Researcher: The target is an N-acetyltransferase from Puia.

Target sequence: MPGFKKHRIYFRPLQLSDAIYISQWLADALRQPPGWERRLRRLLKEEWQKTDKLSRQMSWMCMSGNDPLFFLEIAGADEVFLTAPRGVLNNRPAALAAWRRVIVHLRSLRVNGRRTLSGIHVKLENSRHIECECLLQLGFTEIPHSEAPNGTLNHRSFQLTW

Starting minibinder: DEEIARLYRRSLRELRRIIKKYRKRMDEIDDDGDDSEERLDKLMDTGLRAIIKFLRKFPKRVRRIREQ

Folding the sequences together gives this model.
């Protein structure tokens, strides 16, 4: 069997120029220009306004060498969004690997030597069922719809604490 | 495939030019001014609008090439 060599996979802070990739991925996910444009603008504004190291980093690009793989964002205190090229996370091994890397990365976050997160929340549309299954396999607990804010029948909500 | 790669390369180059333009303008604002923070916010908002305007049709262009 020929061996495949992989580049190192890592997270780096989001850069404004990443907008070229993120715009396409968000447009595929949200489809409506006002929605994805607003989300992209908010994301870029937050990254552009970042001025010091005392604030927690809130967005990253996951890279394989120089190739962007997916984009990771924290909103609010601990809500996590993972955005990838269309179809990539419909593959169970890929989705599992991606979410595992996200968990490892977010558990390791420090500001001034102190952990910045004690857990995360993830809300996924029902159509992203493979990722939902992966989250449960990785130890997330599903939050019932009765307890989820705006978590109507279209979404499933998950929580992981560490 | 090659057509998409060329589109990304050209678009990335232009996006970087826009970002560099507004970063230079923001760097030229005097930190000592009482309203410097407001002027920086306004300039940043203008830069963000320029970026979004530039990218508005990019996903459609990628999709069209893929559907050829």
């Amino acid at each position: 069997m020929p061996g495949f060599k992989k580049h190192r996979i890592y997270f780096r802070p989001l850069q404004l120029s990443d907008a070229i990739y993120i715009s396409q991925w968000l447009a595929d996910a949200l489809r409506q220009p006002p929605g994805w444009e607003r989300r992209l603008r908010r994301l870029l504004k937050e990254e552009w306004q970042k001025t010091d190291k005392l604030s927690r980093q809130m967005s990253w690009m996951c890279m394989s060498g120089n190739d962007p793989l997916f984009f990771l964002e924290i909103a609010g205190a601990d809500e996590v969004f993972l955005t990838a090229p269309r179809g990539v996370l419909n593959n169970r091994p890929a989705a599992l690997a991606a979410w595992r890397r996200v968990i490892v990365h977010l558990r390791s976050l420090r500001v001034n030597g102190r952990r910045t997160l004690s857990g995360i929340h993830v809300k996924l549309e029902n159509s992203r069922h493979i990722e939902c299954e992966c989250l449960l396999q990785l130890g997330f607990t599903e939050i019932p719809h009765s307890e989820a804010p705006n978590g109507t029948l279209n979404h499933r909500s998950f929580q992981l604490t560490w | 495939d090659e057509e998409i790669a060329r589109l990304y390369r050209r678009s990335l180059r232009e996006l970087r030019r826009i970002i560099k333009k507004y970063r230079k303008r923001m760097d030229e604002i005097d930190d000592d001014g009482d309203d410097s923070e407001e002027r920086l916010d306004k300039l940043m908002d203008t830069g963000l609008r320029a970026i979004i305007k530039f990218l508005r049709k990019f996903p459609k262009r990628v999709r069209r090439i893929r559907e050829q």

Modeller: All structures and outcomes here are a model's predictions, plausible but not verified by measurement.

Researcher: Would the binder bind better or worse after L12M+L48F?

Modeller: Worse, by the prediction, so the start remains the running best. Binder Leu48 rests against target Leu44, Lys45 and Trp48; phenylalanine keeps Leu44 but shifts toward Glu37, Leu40 and Arg41. Binder Met12 adds target Ile20 and Tyr21, while binder Ser11 and Leu15 lose Ile20. Either new side chain may disturb the fit.

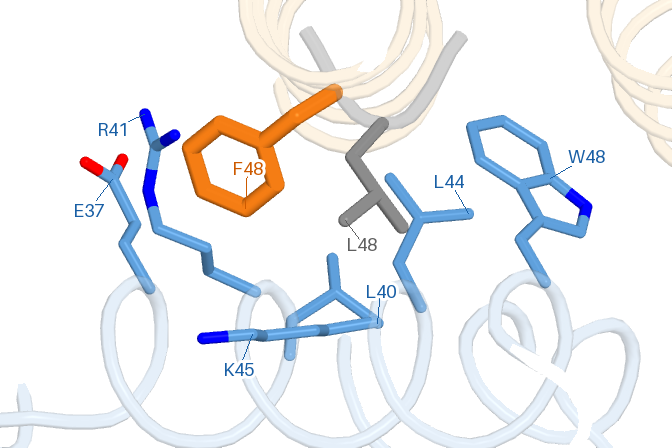
L48F beside target Leu44, Lys45 and Trp48, with the old side chain gray, the new one orange and target residues blue. Throughout, dashed lines are the polar contacts of just the one model drawn; the text counts only contacts that most of the models share.

Researcher: What's the effect of L15M+R16Y+R23K on binding?

Modeller: Strongly negative, as modelled. Binder Leu15 covers target Ser17, Ala19 and Ile20, whereas methionine reaches only Ser17. Binder Tyr16 settles on that serine too, and Lys23 retains target Trp48. Binder Ile52 and Pro59 also lose contacts, so poorer packing may outweigh the gains.

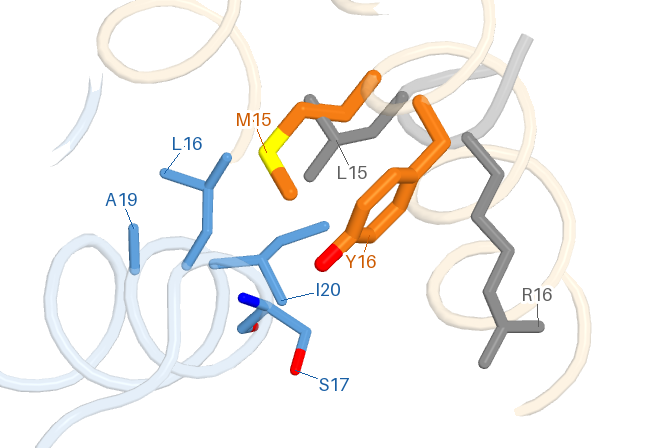
L15M+R16Y near target Leu16, Ser17, Ala19 and Ile20.

Researcher: Relative to the running best, would Y8D+D41K be expected to raise or lower binding?

Modeller: Lower it sharply, most likely. Binder Tyr8 lies against target Ile20 and Tyr21, while binder Asp41 only grazes target Gln49. The mutant cannot be placed reliably, but a short, charged aspartate is plausibly a poor substitute for a ring on that hydrophobic patch.

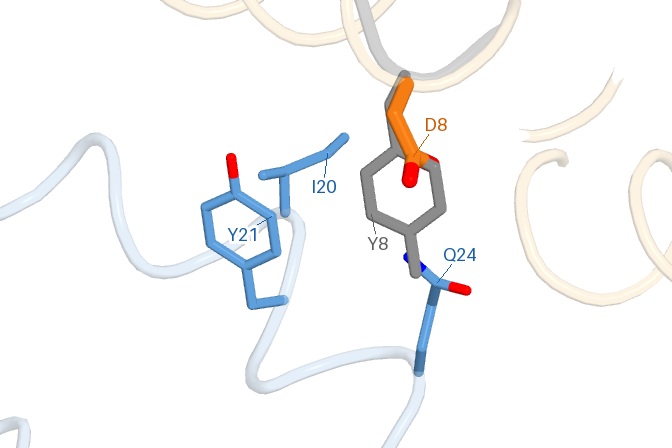
Y8D beside target Ile20, Tyr21 and Gln24.

Researcher: Describe what R23D+L48M+L55R does to predicted affinity.

Modeller: Predicted affinity falls steeply. Binder Arg23 and Leu48 originally meet target Trp48, and binder Leu55 sits on target Ala19, Ile20 and Ser23. Burying arginine's charge at that last site could be costly, though no dependable structure emerges to show it.

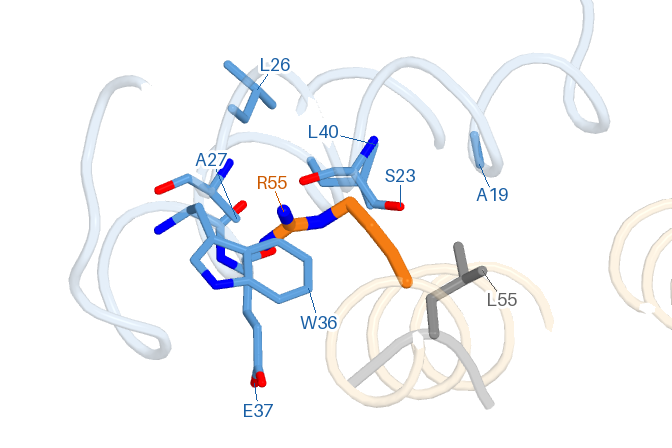
L55R overlaid on the earlier pose, near target Ala19, Ser23, Trp36 and Leu40.

Researcher: What's the binding outcome of L12Q+Y22R+L55G?

Modeller: A large predicted reduction, with the binder's placement uncertain. The changes replace binder Leu12 on target Ser17, binder Tyr22 on target Trp48, and binder Leu55 again. Glycine offers no side chain to pack and tends to destabilize helices, so it may contribute in both ways.

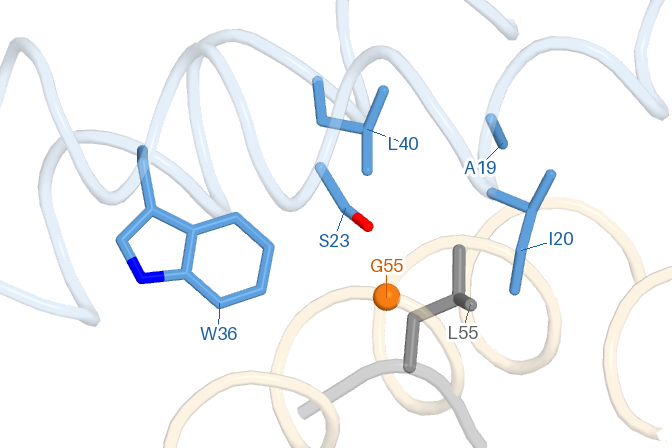
L55G superimposed on the earlier pose, beside target Ala19, Ile20 and Ser23.

Researcher: Would binding be better or worse after R49Y+I51L+L55K?

Modeller: Much worse, the model suggests. Replacing binder Arg49 removes a positive charge near target Arg41, and binder Ile51 has little contact to lose. The new arrangement is unresolved, but I suspect binder Lys55, which brings charge to a site that leucine fills with hydrocarbon.

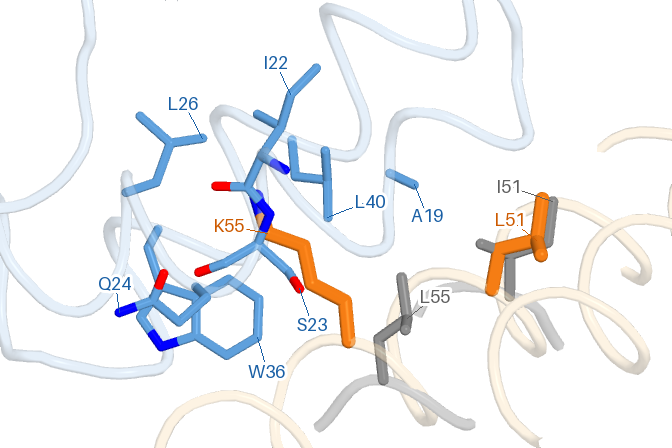
L55K+I51L laid onto the earlier pose, near target Ala19, Ser23, Trp36 and Leu40.

Researcher: In brief, what's the effect of R56A+F58Q+V62I?

Modeller: Very negative, in the prediction. Binder Arg56 forms a salt bridge with target Glu37; alanine gives that up and touches target Trp36. Binder Phe58 covers target Ile20 and Gln24, while glutamine merely brushes Gln24. Binder Ile62 keeps valine's contact, leaving the lost bridge and ring as the likelier causes.

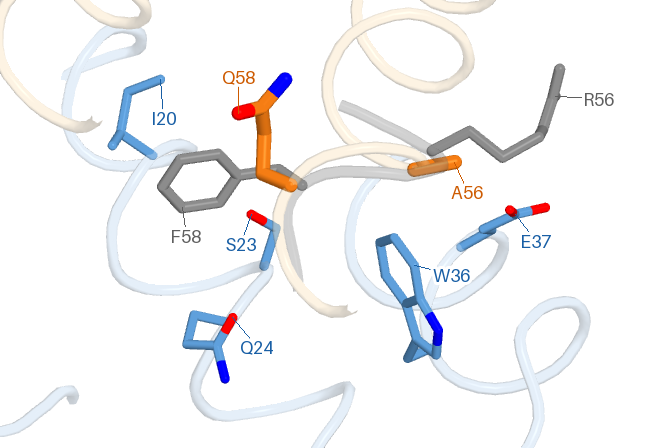
R56A+F58Q with target Ile20, Gln24, Trp36 and Glu37.

Researcher: Would R49D+I52V be expected to raise or lower binding?

Modeller: Raise it, according to the prediction, and this mutant becomes the running best. Binder Arg49 faces the like charge of target Arg41, whereas aspartate forms a salt bridge with it. Binder Asp45 and Leu48 gain contacts with that arginine too. The smaller binder Val52 keeps target Glu37 and Arg41 but loses Leu40. Turning repulsion into attraction is a plausible explanation, though neither change is tested alone.

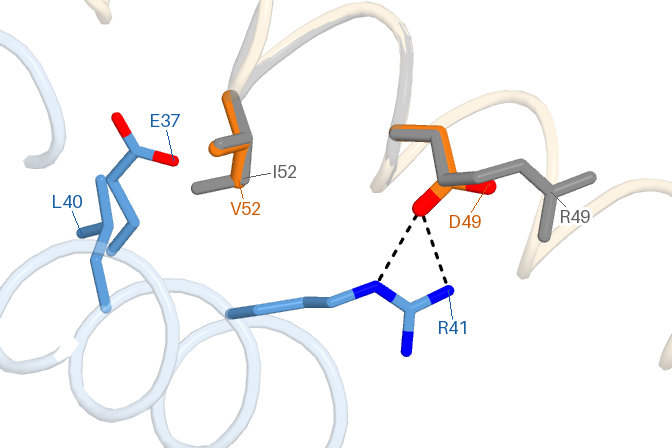
R49D+I52V beside target Glu37, Leu40 and Arg41.

Researcher: How does predicted affinity respond to L48M+F58L?

Modeller: Predicted affinity drops a long way. Binder Met48 still meets target Arg41, Leu44, Lys45 and Trp48, and binder Leu58 still meets target Ile20. With the same partners before and after, the contacts don't explain the loss.

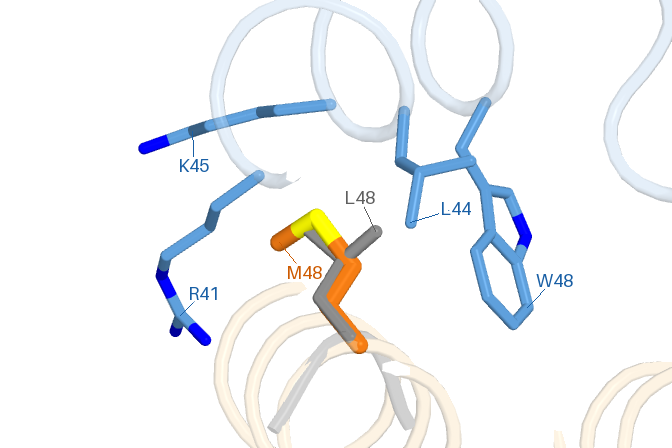
L48M among target Arg41, Leu44, Lys45 and Trp48.

Researcher: What's the outcome of Y8H+Y22I?

Modeller: A large reduction in modelled binding. Binder His8 retains target Ile20 and Tyr21, and binder Ile22 retains target Trp48, so no missing partner accounts for it. Perhaps the smaller side chains cover these hydrophobic surfaces less fully than tyrosine's broad ring.

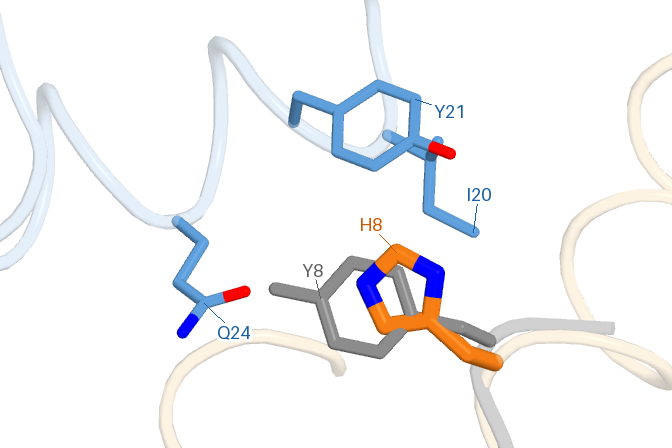
Y8H next to target Ile20, Tyr21 and Gln24.

Researcher: Would the binder do better or worse with Y8F+L15I+F58M?

Modeller: Worse, as computed. Binder Phe8 preserves the ring's contacts, and binder Met58 keeps target Ile20 while adding a backbone hydrogen bond with Gln24. However, binder Ile15 loses target Ser17 and Ala19, and binder Ile19 loses that serine too. Isoleucine branches nearer the backbone than leucine, which may suit position 15 less well.

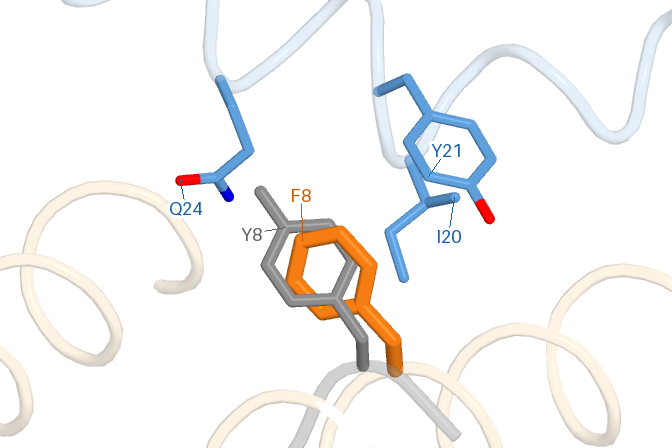
Y8F alongside target Ile20, Tyr21 and Gln24.

Researcher: What's the predicted effect of S11T+D45E+L55M?

Modeller: Positive. All three changes join R49D+I52V in the running best. Binder Thr11, with its extra methyl group, rests on target Ile20, which serine scarcely reaches, although binder Leu15 loses that contact. Binder Glu45 preserves the salt bridges to target Arg41 and Lys45, and binder Met55 keeps target Ala19, Ile20 and Ser23. Each change conserves the chemistry while adjusting shape, so a closer fit seems likely, with no single change to credit.

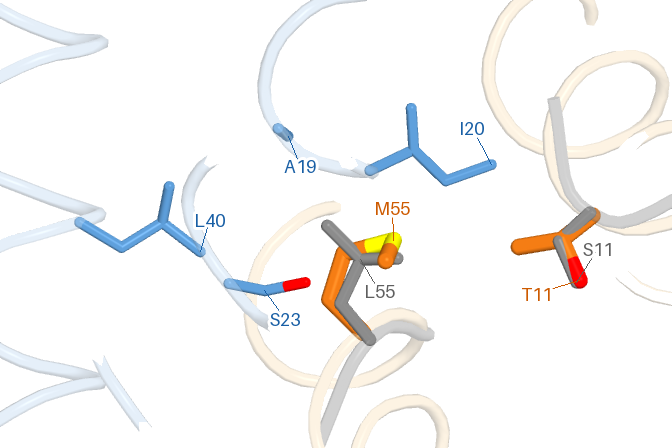
L55M+S11T with target Ala19, Ile20, Ser23 and Leu40.

Researcher: Against that running best, should M44W+E45W+L48W raise or lower binding?

Modeller: It is expected to lower it greatly, and no trustworthy pose emerges. Binder Met44 and Leu48 normally fit against target Lys45 and Trp48, where bulky tryptophans may cause crowding. Replacing binder Glu45 also removes the charge that pairs with target Arg41 and Lys45.

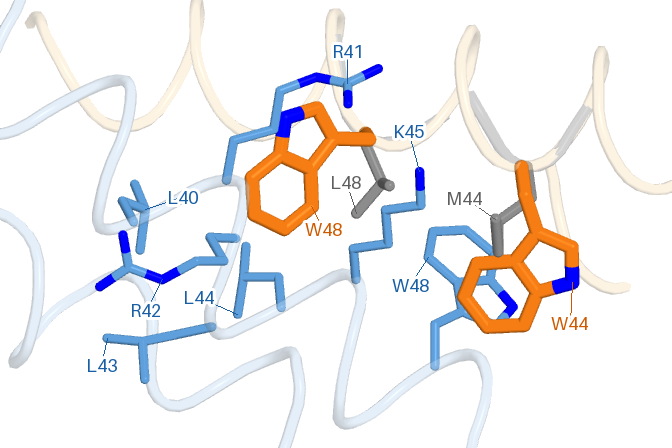
L48W+M44W overlaid on the earlier pose, near target Arg41, Leu44, Lys45 and Trp48.

Researcher: Describe the predicted affinity after E45T+F58N.

Modeller: Predicted affinity falls sharply. The mutant's contacts are uncertain, but threonine cannot reproduce binder Glu45's salt bridges, and a small, polar asparagine is unlikely to cover target Ile20 as binder Phe58 does. Either could be responsible.

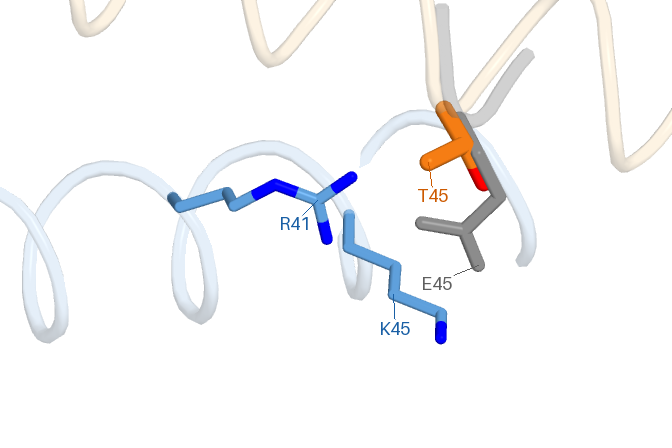
E45T superimposed on the earlier pose, beside target Arg41 and Lys45.

Researcher: What's the binding outcome of Y8F+M44K+P59V?

Modeller: A predicted reduction. Binder Phe8 lacks tyrosine's hydrogen bond to target Gln24, and binder Val59 also leaves that glutamine. Binder Lys44 gains a backbone hydrogen bond with target Trp48 but loses methionine's contact with target Lys45, perhaps because their charges repel. Binder Glu45 trades its backbone hydrogen bond with target Arg41 for a hydrogen bond to Gln49.

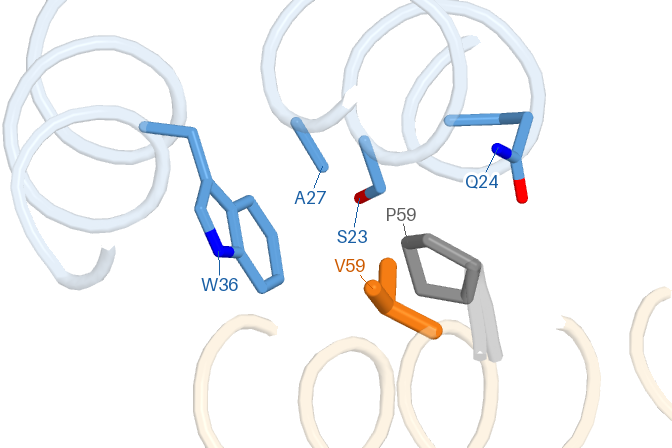
P59V near target Ser23, Gln24, Ala27 and Trp36.

Researcher: Would binding be better or worse after Y8F+S36A+P59V?

Modeller: Neither; it is predicted to be similar, so the running best stands. Binder position 36 has no steady contact either way. Binder Phe8 and Val59 again lose target Gln24, while binder Leu15, Met55 and Phe58 gain packing. Since the previous mutant shares Y8F+P59V, M44K looks like its liability.

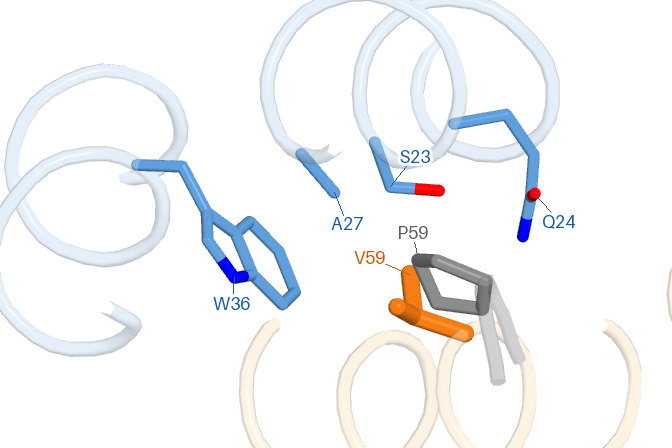
P59V with target Ser23, Gln24, Ala27 and Trp36.

Researcher: What's the effect of K20A+P59V?

Modeller: Neutral, as modelled, and neither change is kept. Binder position 20 makes no lasting contact, and binder Val59 meets target Ser23, Gln24, Ala27 and Trp36 just as proline does. This site seems to accept either compact, nonpolar side chain.

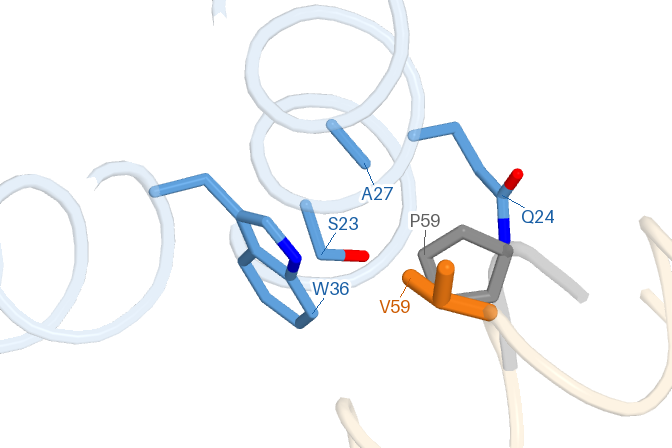
P59V beside target Ser23, Gln24, Ala27 and Trp36.

Researcher: Would M26L+L48M+R66Q be expected to raise or lower binding?

Modeller: Lower it, going by the prediction. Binder Leu26 keeps target Trp48, and binder position 66 stays peripheral. Binder Met48, though, loses that tryptophan, and binder Met44 loses target Lys45. Every mutant replacing binder Leu48 fares worse, suggesting that leucine's shape matters, although other changes always accompany it.

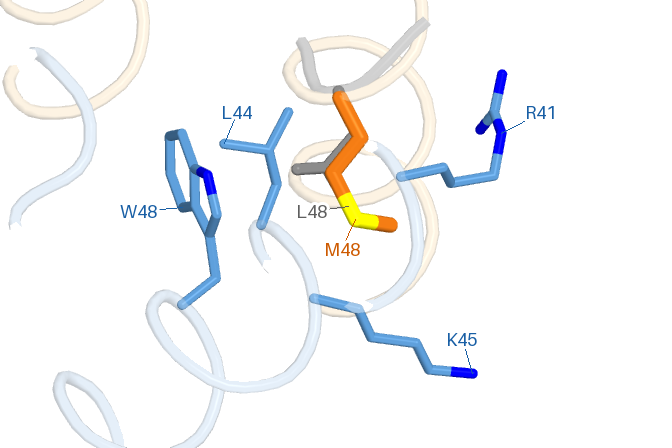
L48M next to target Arg41, Leu44, Lys45 and Trp48.

Researcher: Which design is best overall?

Modeller: The one carrying S11T+D45E+R49D+I52V+L55M. It is predicted to bind better than the start, with a confidently modelled interface.

Final sequence: DEEIARLYRRTLRELRRIIKKYRKRMDEIDDDGDDSEERLDKLMETGLDAIVKFMRKFPKRVRRIREQ

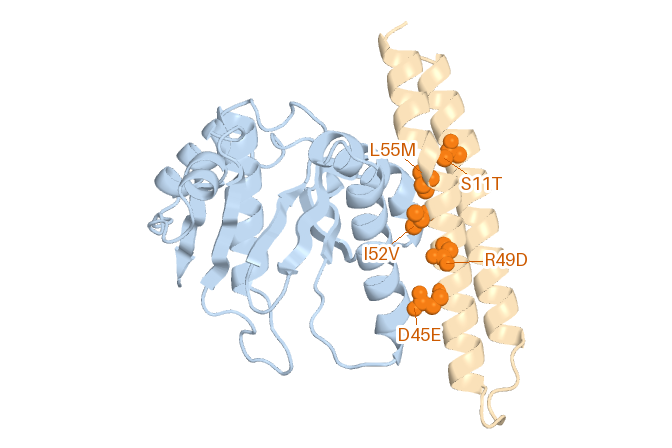
The final complex, with the target pale blue, the binder pale orange and side chains that differ from the start as orange spheres.

Researcher: What does this target want from a binder?

Modeller: The predictions favor close hydrophobic packing supported by complementary charges. Around target Ile20, they favor a tyrosine or phenylalanine at binder position 8, threonine at 11, methionine or leucine at 55 and phenylalanine at 58. Nearby, binder Leu15 and Ile19 cover target Ser17, and proline or valine at binder position 59 meets target Trp36. Target Trp48 is best served by binder Tyr22, Met26, Met44 and Leu48.

For charge, they favor acidic side chains at binder positions 45 and 49, opposite the target's Arg41 and Lys45 patch, and binder Arg56 opposite target Glu37, with binder Val52 packing between them.

They disfavor charge or glycine at binder position 55, lysine at 44, clustered tryptophans, and losing Leu48, the salt bridges or the rings at 8, 22 and 58. Because the changes come in combinations, each preference is an inference.